# Mutating a minibinder against a high potential iron-sulfur protein

The target is a high potential iron-sulfur proteins family profile domain-containing protein from Oceanospirillales.

Target sequence: MQSRRDFLKKTAIGASLIPLATVSLADDKVVSVDEPMAKNFGYILNAADAKGEEKYQAGQKCENCVLYVEGNKGCNLFQGRQVNPEGWCRAWALKPGTTL

Starting binder sequence: QFDENEVIRKARELVLREMGDKEVNRNYSATIQYLKMSPANVRTLKGRSKRKDRRVILVILQRKNSTEFYLVFLLPSKEKGKVKVLGYEIIPQ

Backbone model:
């Protein structure tokens, strides 16, 4: 019983120090996969999960998209709000002057 | 700065001319975005401008009741109060 009490204290301290839920709930600068525009274009957080999409080809991801904004992980499709660099959507197009 | 209706009209004209989509005026909704990107990053902008901060306009033409759309990138200029398109690229999706 004492080791579980000590473990719970460490877990609670660790959980309270993880800002993930706060970032997810409070950060309107990050595009959610559940918002209408994201659903409309099939935005997903991990491009590997797009293999069922007809237009998807391996190597396509937000980071190499023409709409991607370097330096802040923004996407012009979403008015510059942050996307996952490893994500994908149906609006993907290769950034000119680059290769996969 | 630019008349947005005129910009959108030019985007629809380009899609009709280059892609042959006769429904582009009736069955597509339009959204306009003003981008700060190098003209060299748009494939159809020949003669690439030496200006690094030239404004690019994106018109998103989305087919109603569909997931199909066009990304229309425009390099605009204003001449005698009218929009002139110096370069463009159309990416169908």
């Amino acid at each position: 019983m004492q080791s579980r009490r000590d473990f719970l204290k460490k877990t609670a301290i660790g959980a309270s120090l993880i800002p993930l839920a706060t970032v997810s709930l409070a950060d309107d600068k990050v595009v959610s996969v559940d918002e209408p525009m994201a659903k409309n274009f099939g935005y997903i957080l991990n491009a590997a999960d797009a293999k069922g999409e007809e237009k998807y080809q391996a190597g396509q991801k937000c980071e190499n998209c023409v709409l991607y904004v370097e330096g802040n992980k923004g996407c012009n499709l979403f008015q510059g709000r942050q996307v996952n660099p490893e994500g994908w959507c149906r609006a993907w197009a290769l950034k000119p002057g680059t290769t996969l | 700065q630019f008349d947005e209706n005129e910009v959108i009209r030019k985007a629809r004209e380009l899609v009709l001319r280059e892609m042959g989509d006769k429904e582009v005026n009736r069955n597509y909704s339009a959204t306009i975005q003003y981008l700060k990107m190098s003209p060299a990053n748009v494939r159809t902008l020949k003669g690439r401008s030496k200006r690094k901060d030239r404004r690019v306009i994106l018109v998103i033409l989305q087919r109603k009741n569909s997931t199909e759309f066009y990304l229309v990138f425009l390099l605009p200029s204003k001449e005698k109060g009218k929009v002139k398109v110096l370069g463009y690229e159309i990416i169908p999706q």

All structures here are predicted, and each effect on binding is a judgment from the modelled interface, not a measurement.

## Step 1: L35A, F69H

L35A trims a leucine in the binder's first strand, and F69H puts a polar ring in its third. The starting design, our first incumbent, has no reliable placement on the target, so neither old residue has known partners.

The variant is predicted to bind worse. It too lacks a dependable pose, leaving no contacts to explain the drop.

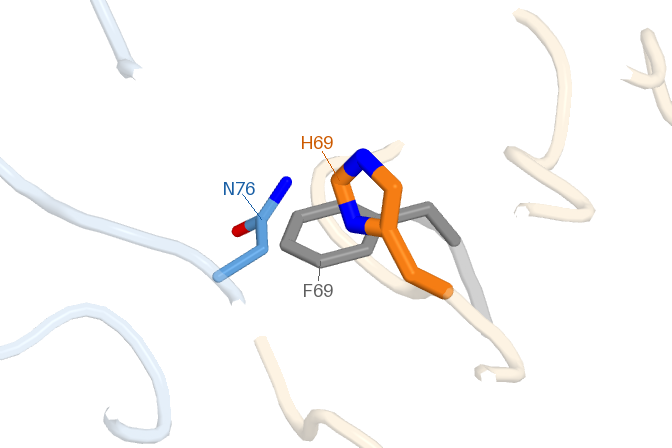
F69H near target N76, with the old binder laid onto the new pose, the old side chain gray, the new one orange and target residues blue. In every panel, a dashed line is a polar contact in that particular model; the description keeps to bonds found in a majority of the models.

## Step 2: R43M, F69L, Q93E

R43M removes a charge from helix 2, F69L makes strand 3 less aromatic, and Q93E adds an acid at the end of strand 4. None of the old residues has an established contact.

Computed binding goes down. The placement is still uncertain, so the cause is unclear.

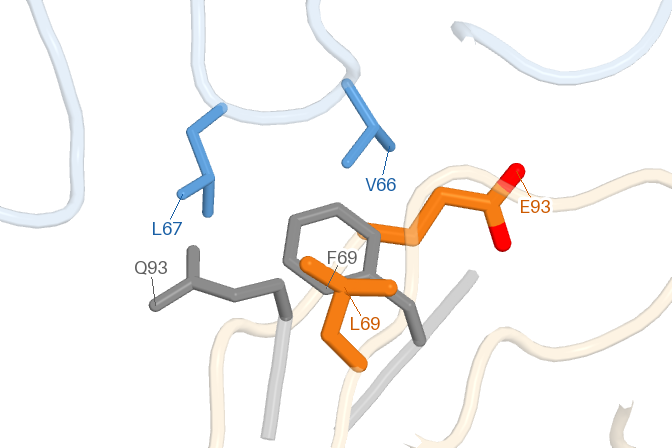
F69L and Q93E with target V66 and L67, the old binder laid onto the new pose.

## Step 3: Q33N, L35M, Q93R

In strand 1, Q33N shortens an amide and L35M adds flexibility, while Q93R makes the chain's last side chain basic. Again there are no trustworthy contacts to start from.

The modelled interaction gets weaker. Neither charge at position 93 has come with a settled pose.

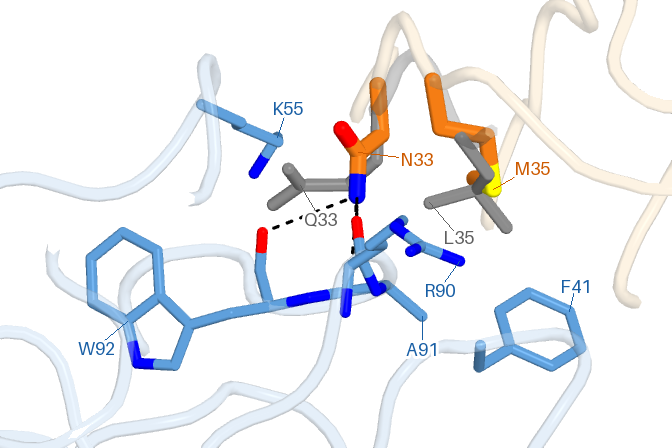
Q33N and L35M with target F41, K55 and R90 to W92, the old binder laid onto the new pose.

## Step 4: T44H, T67K, Q93Y

T44H in helix 2, T67K in a loop and Q93Y replace three neutral polar residues with no known partners.

This design is predicted to bind better and becomes the incumbent. A defined pose emerges, with Y93 resting against target R90 and A91 and hydrogen bonding to the backbone of target A91 and W92. H44 makes no consistent contact, and K67 sits near the like charge of target R90. Tyrosine, which combines a flat surface with hydrogen bonding, is a plausible anchor, though it is not tested alone.

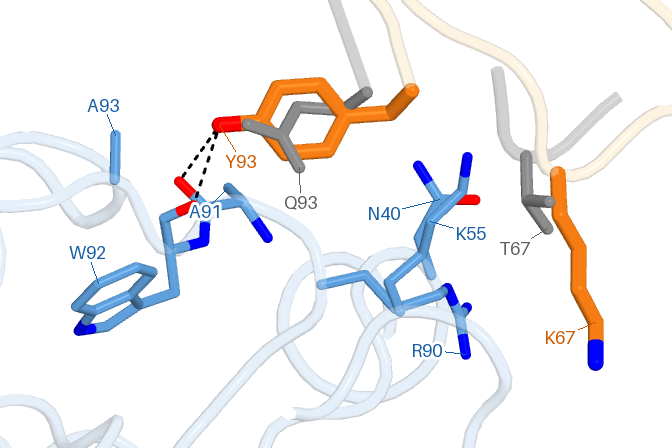
Q93Y and T67K with target N40, K55 and R90 to A93.

## Step 5: K36L, Q62H, Y93W

K36L alters a strand 1 residue whose backbone hydrogen bonds to target N76. Q62H replaces the strand 2 partner of target N40, and Y93W enlarges the ring lying on target R90 and A91.

Computed binding falls sharply, and the pose becomes unreliable. Histidine may not reproduce glutamine's hydrogen bond, and tryptophan may not fit where tyrosine does.

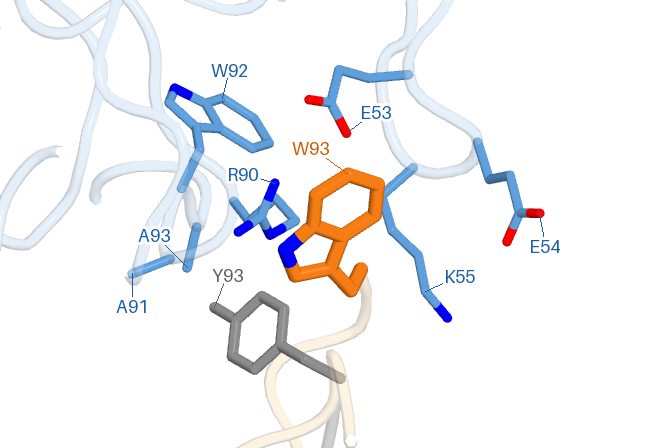
Y93W with target E53 to K55 and R90 to A93, the variant laid onto the earlier design's pose.

## Step 6: V42A, R43K, Y93K

V42A and R43K shorten helix 2 residues that respectively graze and lean on target P96. Y93K replaces the ring beside target R90 and A91 with a flexible, charged chain.

The prediction is for much worse binding, with no settled placement. Losing ring packing while adding positive charge near target R90 could be responsible, as could thinner cover over the proline.

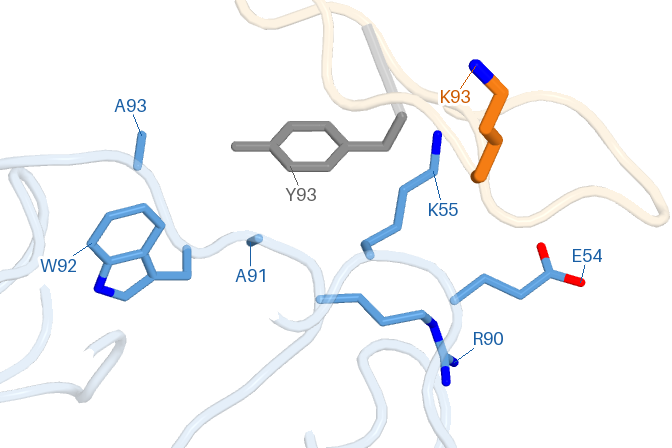
Y93K with target E54, K55 and R90 to A93, the variant laid onto the earlier design's pose.

## Step 7: N41G, V42F, K67R

N41G removes a helix 2 side chain that brushes target V66 and P96, and V42F enlarges its neighbour, also lightly touching target P96. K67R keeps the positive charge near target R90.

The modelled interaction gets far weaker, and the docking is no longer dependable. Glycine may loosen the helix, or phenylalanine may crowd it.

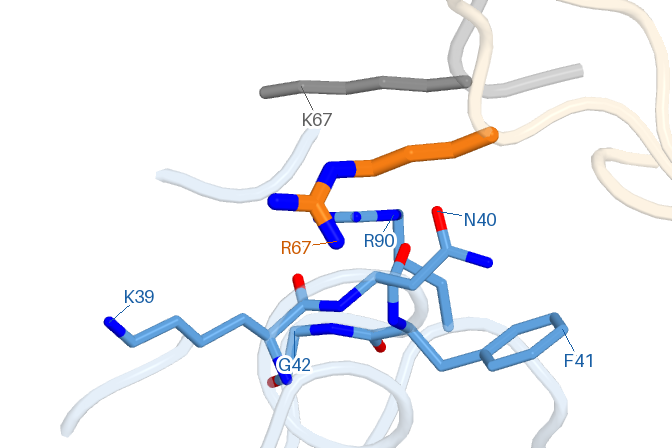
K67R with target K39 to G42 and R90, the variant laid onto the earlier design's pose.

## Step 8: K36I, N41S, Q62H

K36I and Q62H change the residues hydrogen bonded to target N76 and N40. N41S shortens the side chain skimming target V66 and P96.

This variant is predicted to bind much worse and has no clear pose. Like step 5, it combines Q62H with a hydrophobic residue at 36, so those two suspects cannot be separated.

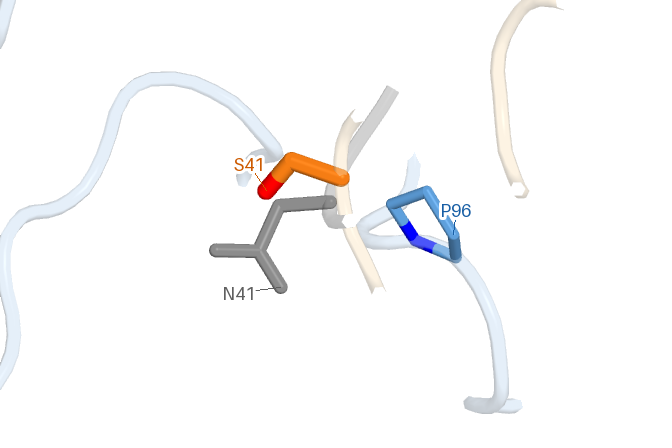
N41S with target P96, the variant laid onto the earlier design's pose.

## Step 9: L35I, D53E, S77R

L35I reshapes a side chain lying against target N76. D53E in a loop and S77R in strand 3 alter residues with no lasting target contact.

Computed binding goes up, and all three mutations enter the incumbent. I35 still meets target N76, while E53 and R77 remain unengaged. Elsewhere, K67 now packs against target R90, and Y93 loses its hydrogen bond to target W92. Isoleucine's preference for strands may help, but the contacts do not clearly explain the gain.

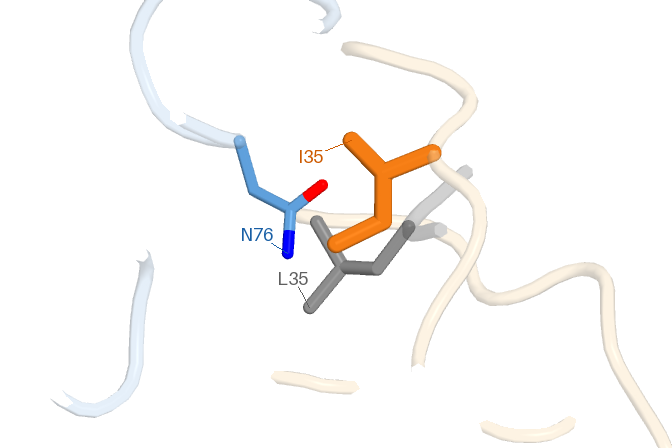
L35I with target N76.

## Step 10: K36D, N41Y, Y93L

K36D reverses a charge that now only grazes target N76. N41Y replaces an amide hydrogen bonded to the backbone of target V66, and Y93L removes the ring on target R90 and A91.

The modelled interaction weakens greatly, and the pose becomes uncertain. Leucine lacks tyrosine's flat face and hydroxyl, and a ring at 41 may be too bulky.

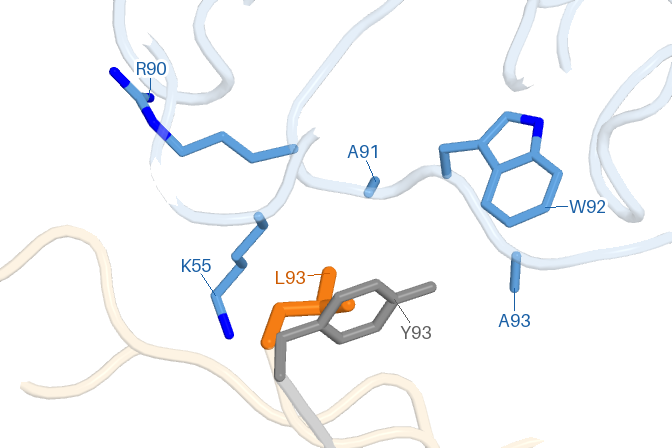
Y93L with target K55 and R90 to A93.

## Step 11: I60V, Q62N, F69W

I60V trims a strand 2 residue lightly touching target F41 and L77, and Q62N shortens the partner of target N40. F69W enlarges a ring nestled against target F41, R90 and A91.

Despite the conservative chemistry, predicted binding is far worse and the placement is unresolved. This patch may demand exact sizes, with asparagine falling short or tryptophan overfilling it.

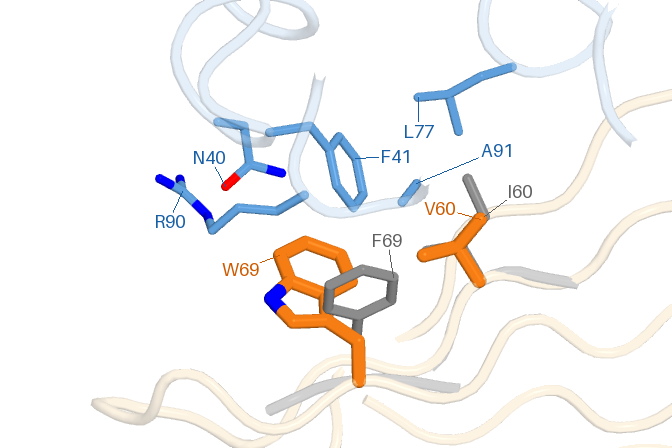
F69W and I60V with target N40, F41, L77, R90 and A91, the variant laid onto the earlier design's pose.

## Step 12: A40E, N41V

In helix 2, A40E adds an acid where there is no stable contact. N41V swaps the amide bonded to the backbone of target V66 for a compact hydrophobic group.

Computed binding rises sharply, making this the incumbent. V41 lies against target P96, E40 brushes target P96 and G97, and binder M37 now packs against target V66. Nonpolar packing probably suits this valine and proline surface better than the lost hydrogen bond, although E40 may contribute.

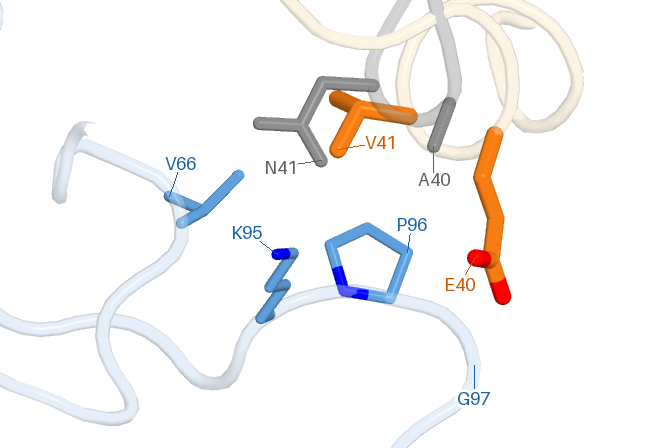
N41V and A40E with target V66 and K95 to G97.

## Step 13: E40W, I91V, Y93E

E40W puts a large ring where glutamate skims target P96 and G97. I91V trims a strand 4 contact with target A93, and Y93E replaces the ring against target R90 and A91.

The design is predicted to bind much worse, without a credible pose. Glutamate could in principle pair with target R90, but any such attraction apparently fails to offset the other changes.

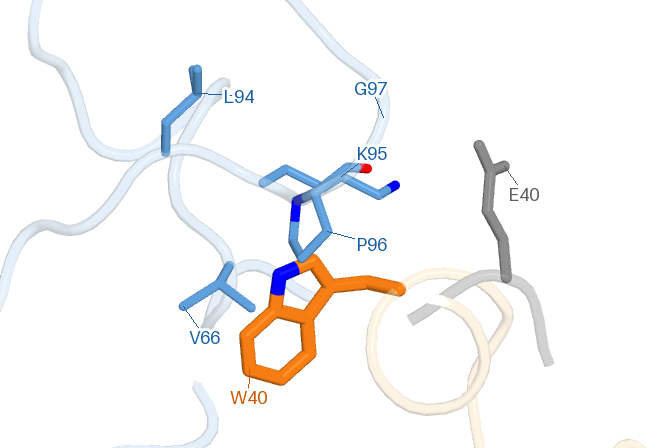
E40W with target V66 and L94 to G97, the variant laid onto the earlier design's pose.

## Step 14: Q33L, P39E, E89R

Q33L replaces an amide hydrogen bonded to the backbone of target L77. P39E in helix 2 and E89R in strand 4 change residues with no persistent contact.

The modelled interaction gets stronger, and the incumbent takes all three. L33 packs against target L77, R89 grazes target P96, and E39 stays unengaged. Binder V41 moves from target P96 to V66, I60 settles against target F41, and Y93 regains its bond to target W92. Trading a polar contact for hydrophobic packing may again help, though the credit cannot be divided.

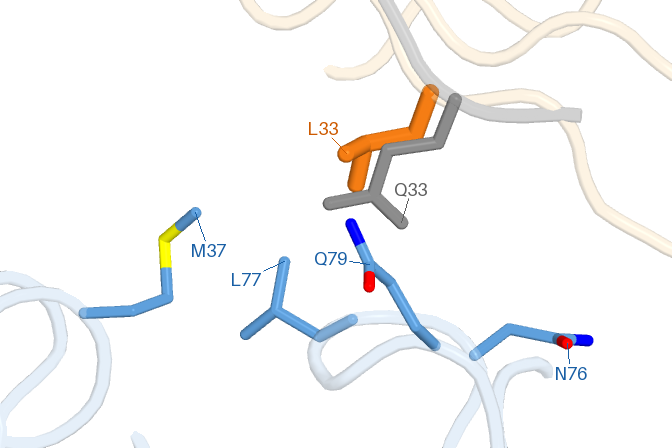
Q33L with target M37, N76, L77 and Q79.

## Step 15: M37I, V41L, I60F

M37I and V41L reshape the loop and helix residues covering target V66. I60F enlarges a side chain resting on target F41.

Computed binding drops steeply. The pose shifts, with I37 and L41 meeting target N76 instead, while F60 stays on target F41. Binder I91 loses its packing on target A93, and Y93 its bond to target W92. Everything stays hydrophobic, so shape is the likely problem.

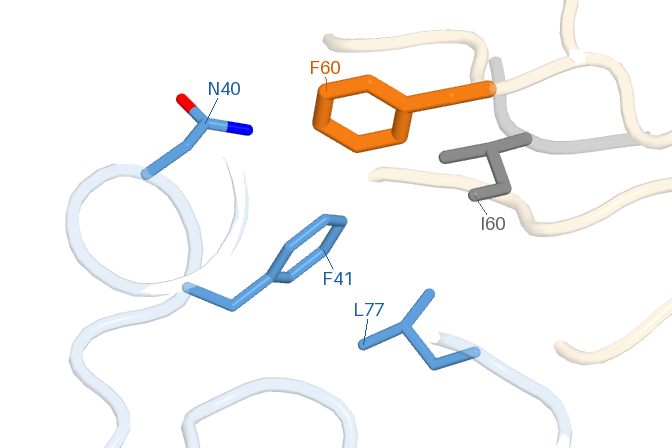
I60F with target N40, F41 and L77.

## Step 16: Q62I, F69S, I91L

Q62I removes the amide bonded to target N40, and F69S removes the ring against target F41, R90 and A91. I91L rearranges the side chain on target A93.

Much worse binding is predicted. I62 touches target N40 without a hydrogen bond, S69 retains only target F41, and L91 hardly reaches target A93. Each contact is diminished, which plausibly accounts for the loss.

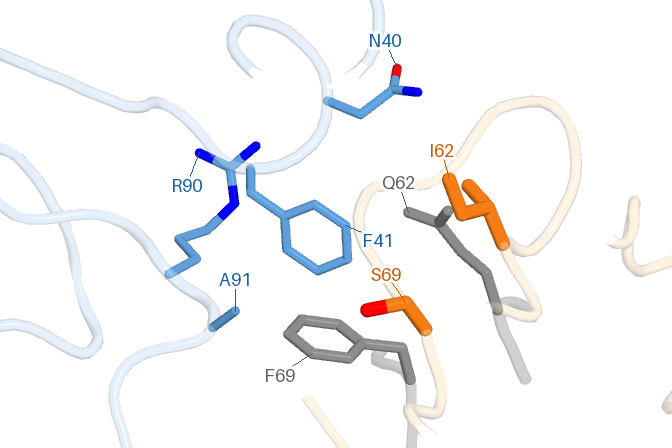
F69S and Q62I with target N40, F41, R90 and A91.

## Step 17: I35F, E40F, Y93L

I35F and E40F add rings at residues touching target N76 and grazing target P96 and G97, respectively. Y93L replaces the tyrosine spanning target R90 to W92.

The modelled interaction is far weaker. F35 stays on target N76 and F40 meets target K95. L93 packs only against target A91, with its backbone bonding to target K55. Binder K36 loses its bond to target N76, and M37 leaves target V66. The new contacts seem a poor exchange for those lost.

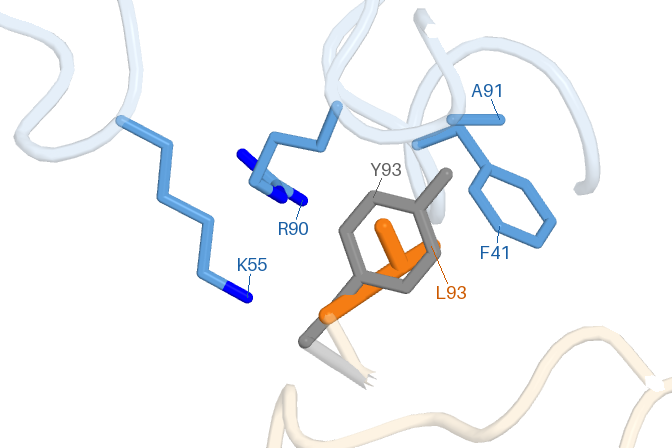
Y93L with target F41, K55, R90 and A91, the old binder laid onto the new pose.

## Step 18: D3N, I35L, H44K

D3N neutralizes a loop residue with no regular contact, and I35L restores leucine against target N76. H44K replaces a ring that now rests on target P96.

Computed binding goes down a long way. L35 and K44 keep the same partners and N3 stays unengaged, but binder K36 loses its backbone bond to target N76. Leucine may position the strand less well, though this one lost bond does not clearly explain so large a drop.

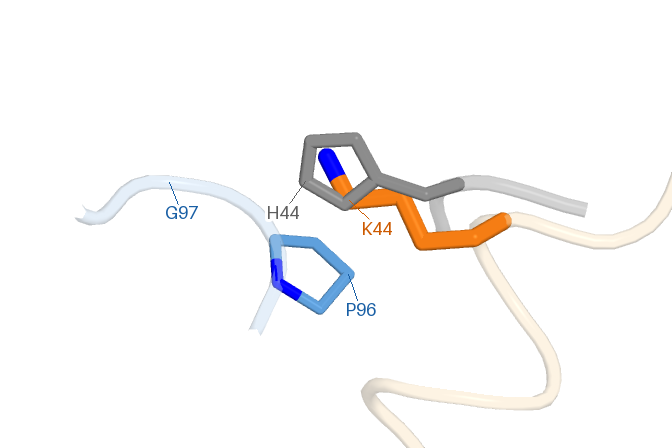
H44K with target P96 and G97.

## What this target wants

The best design is the incumbent from step 14, carrying the mutations of steps 4, 9, 12 and 14. It has a confidently modelled interface and is predicted to bind far better than the start.

Final binder sequence: QFDENEVIRKARELVLREMGDKEVNRNYSATILYIKMSEEVVRHLKGRSKRKERRVILVILQRKNSKEFYLVFLLPRKEKGKVKVLGYRIIPY

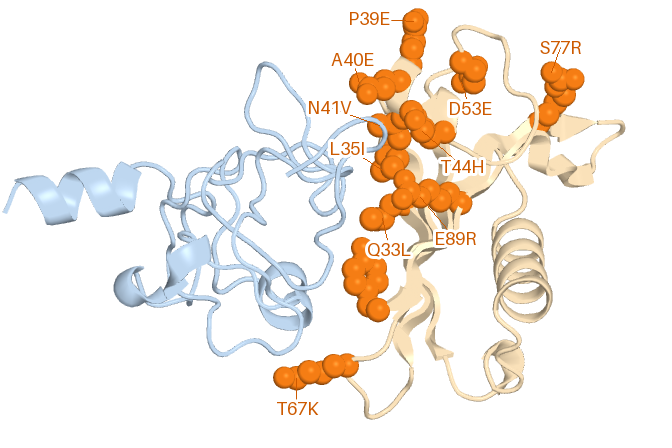
The whole final complex, with the target pale blue, the binder pale orange and side chains that differ from the start as orange spheres.

Every variant changes several residues, so these preferences are inferences. The predictions favor tyrosine at binder position 93, packing along target R90 to W92 and hydrogen bonding to the backbone there. Beside it, they favor phenylalanine at 69 against target F41, R90 and A91, and glutamine at 62 to bond with target N40. Binder K67 is tolerated against target R90 despite their like charges.

Elsewhere, they favor closely fitted hydrophobic side chains on the binder: L33 on target L77, M37 and V41 on target V66, I60 on target F41, and I91 on target A93. Binder F73, never mutated, covers target L67, and the H44 ring covers target P96. Binder I35 and the K36 backbone hold target N76.

The predictions argue against replacing binder Y93, Q62, F69 or K36, even conservatively, and against large rings at 35, 40, 41 or 60. Added hydrophobicity appears to help only where its shape fits.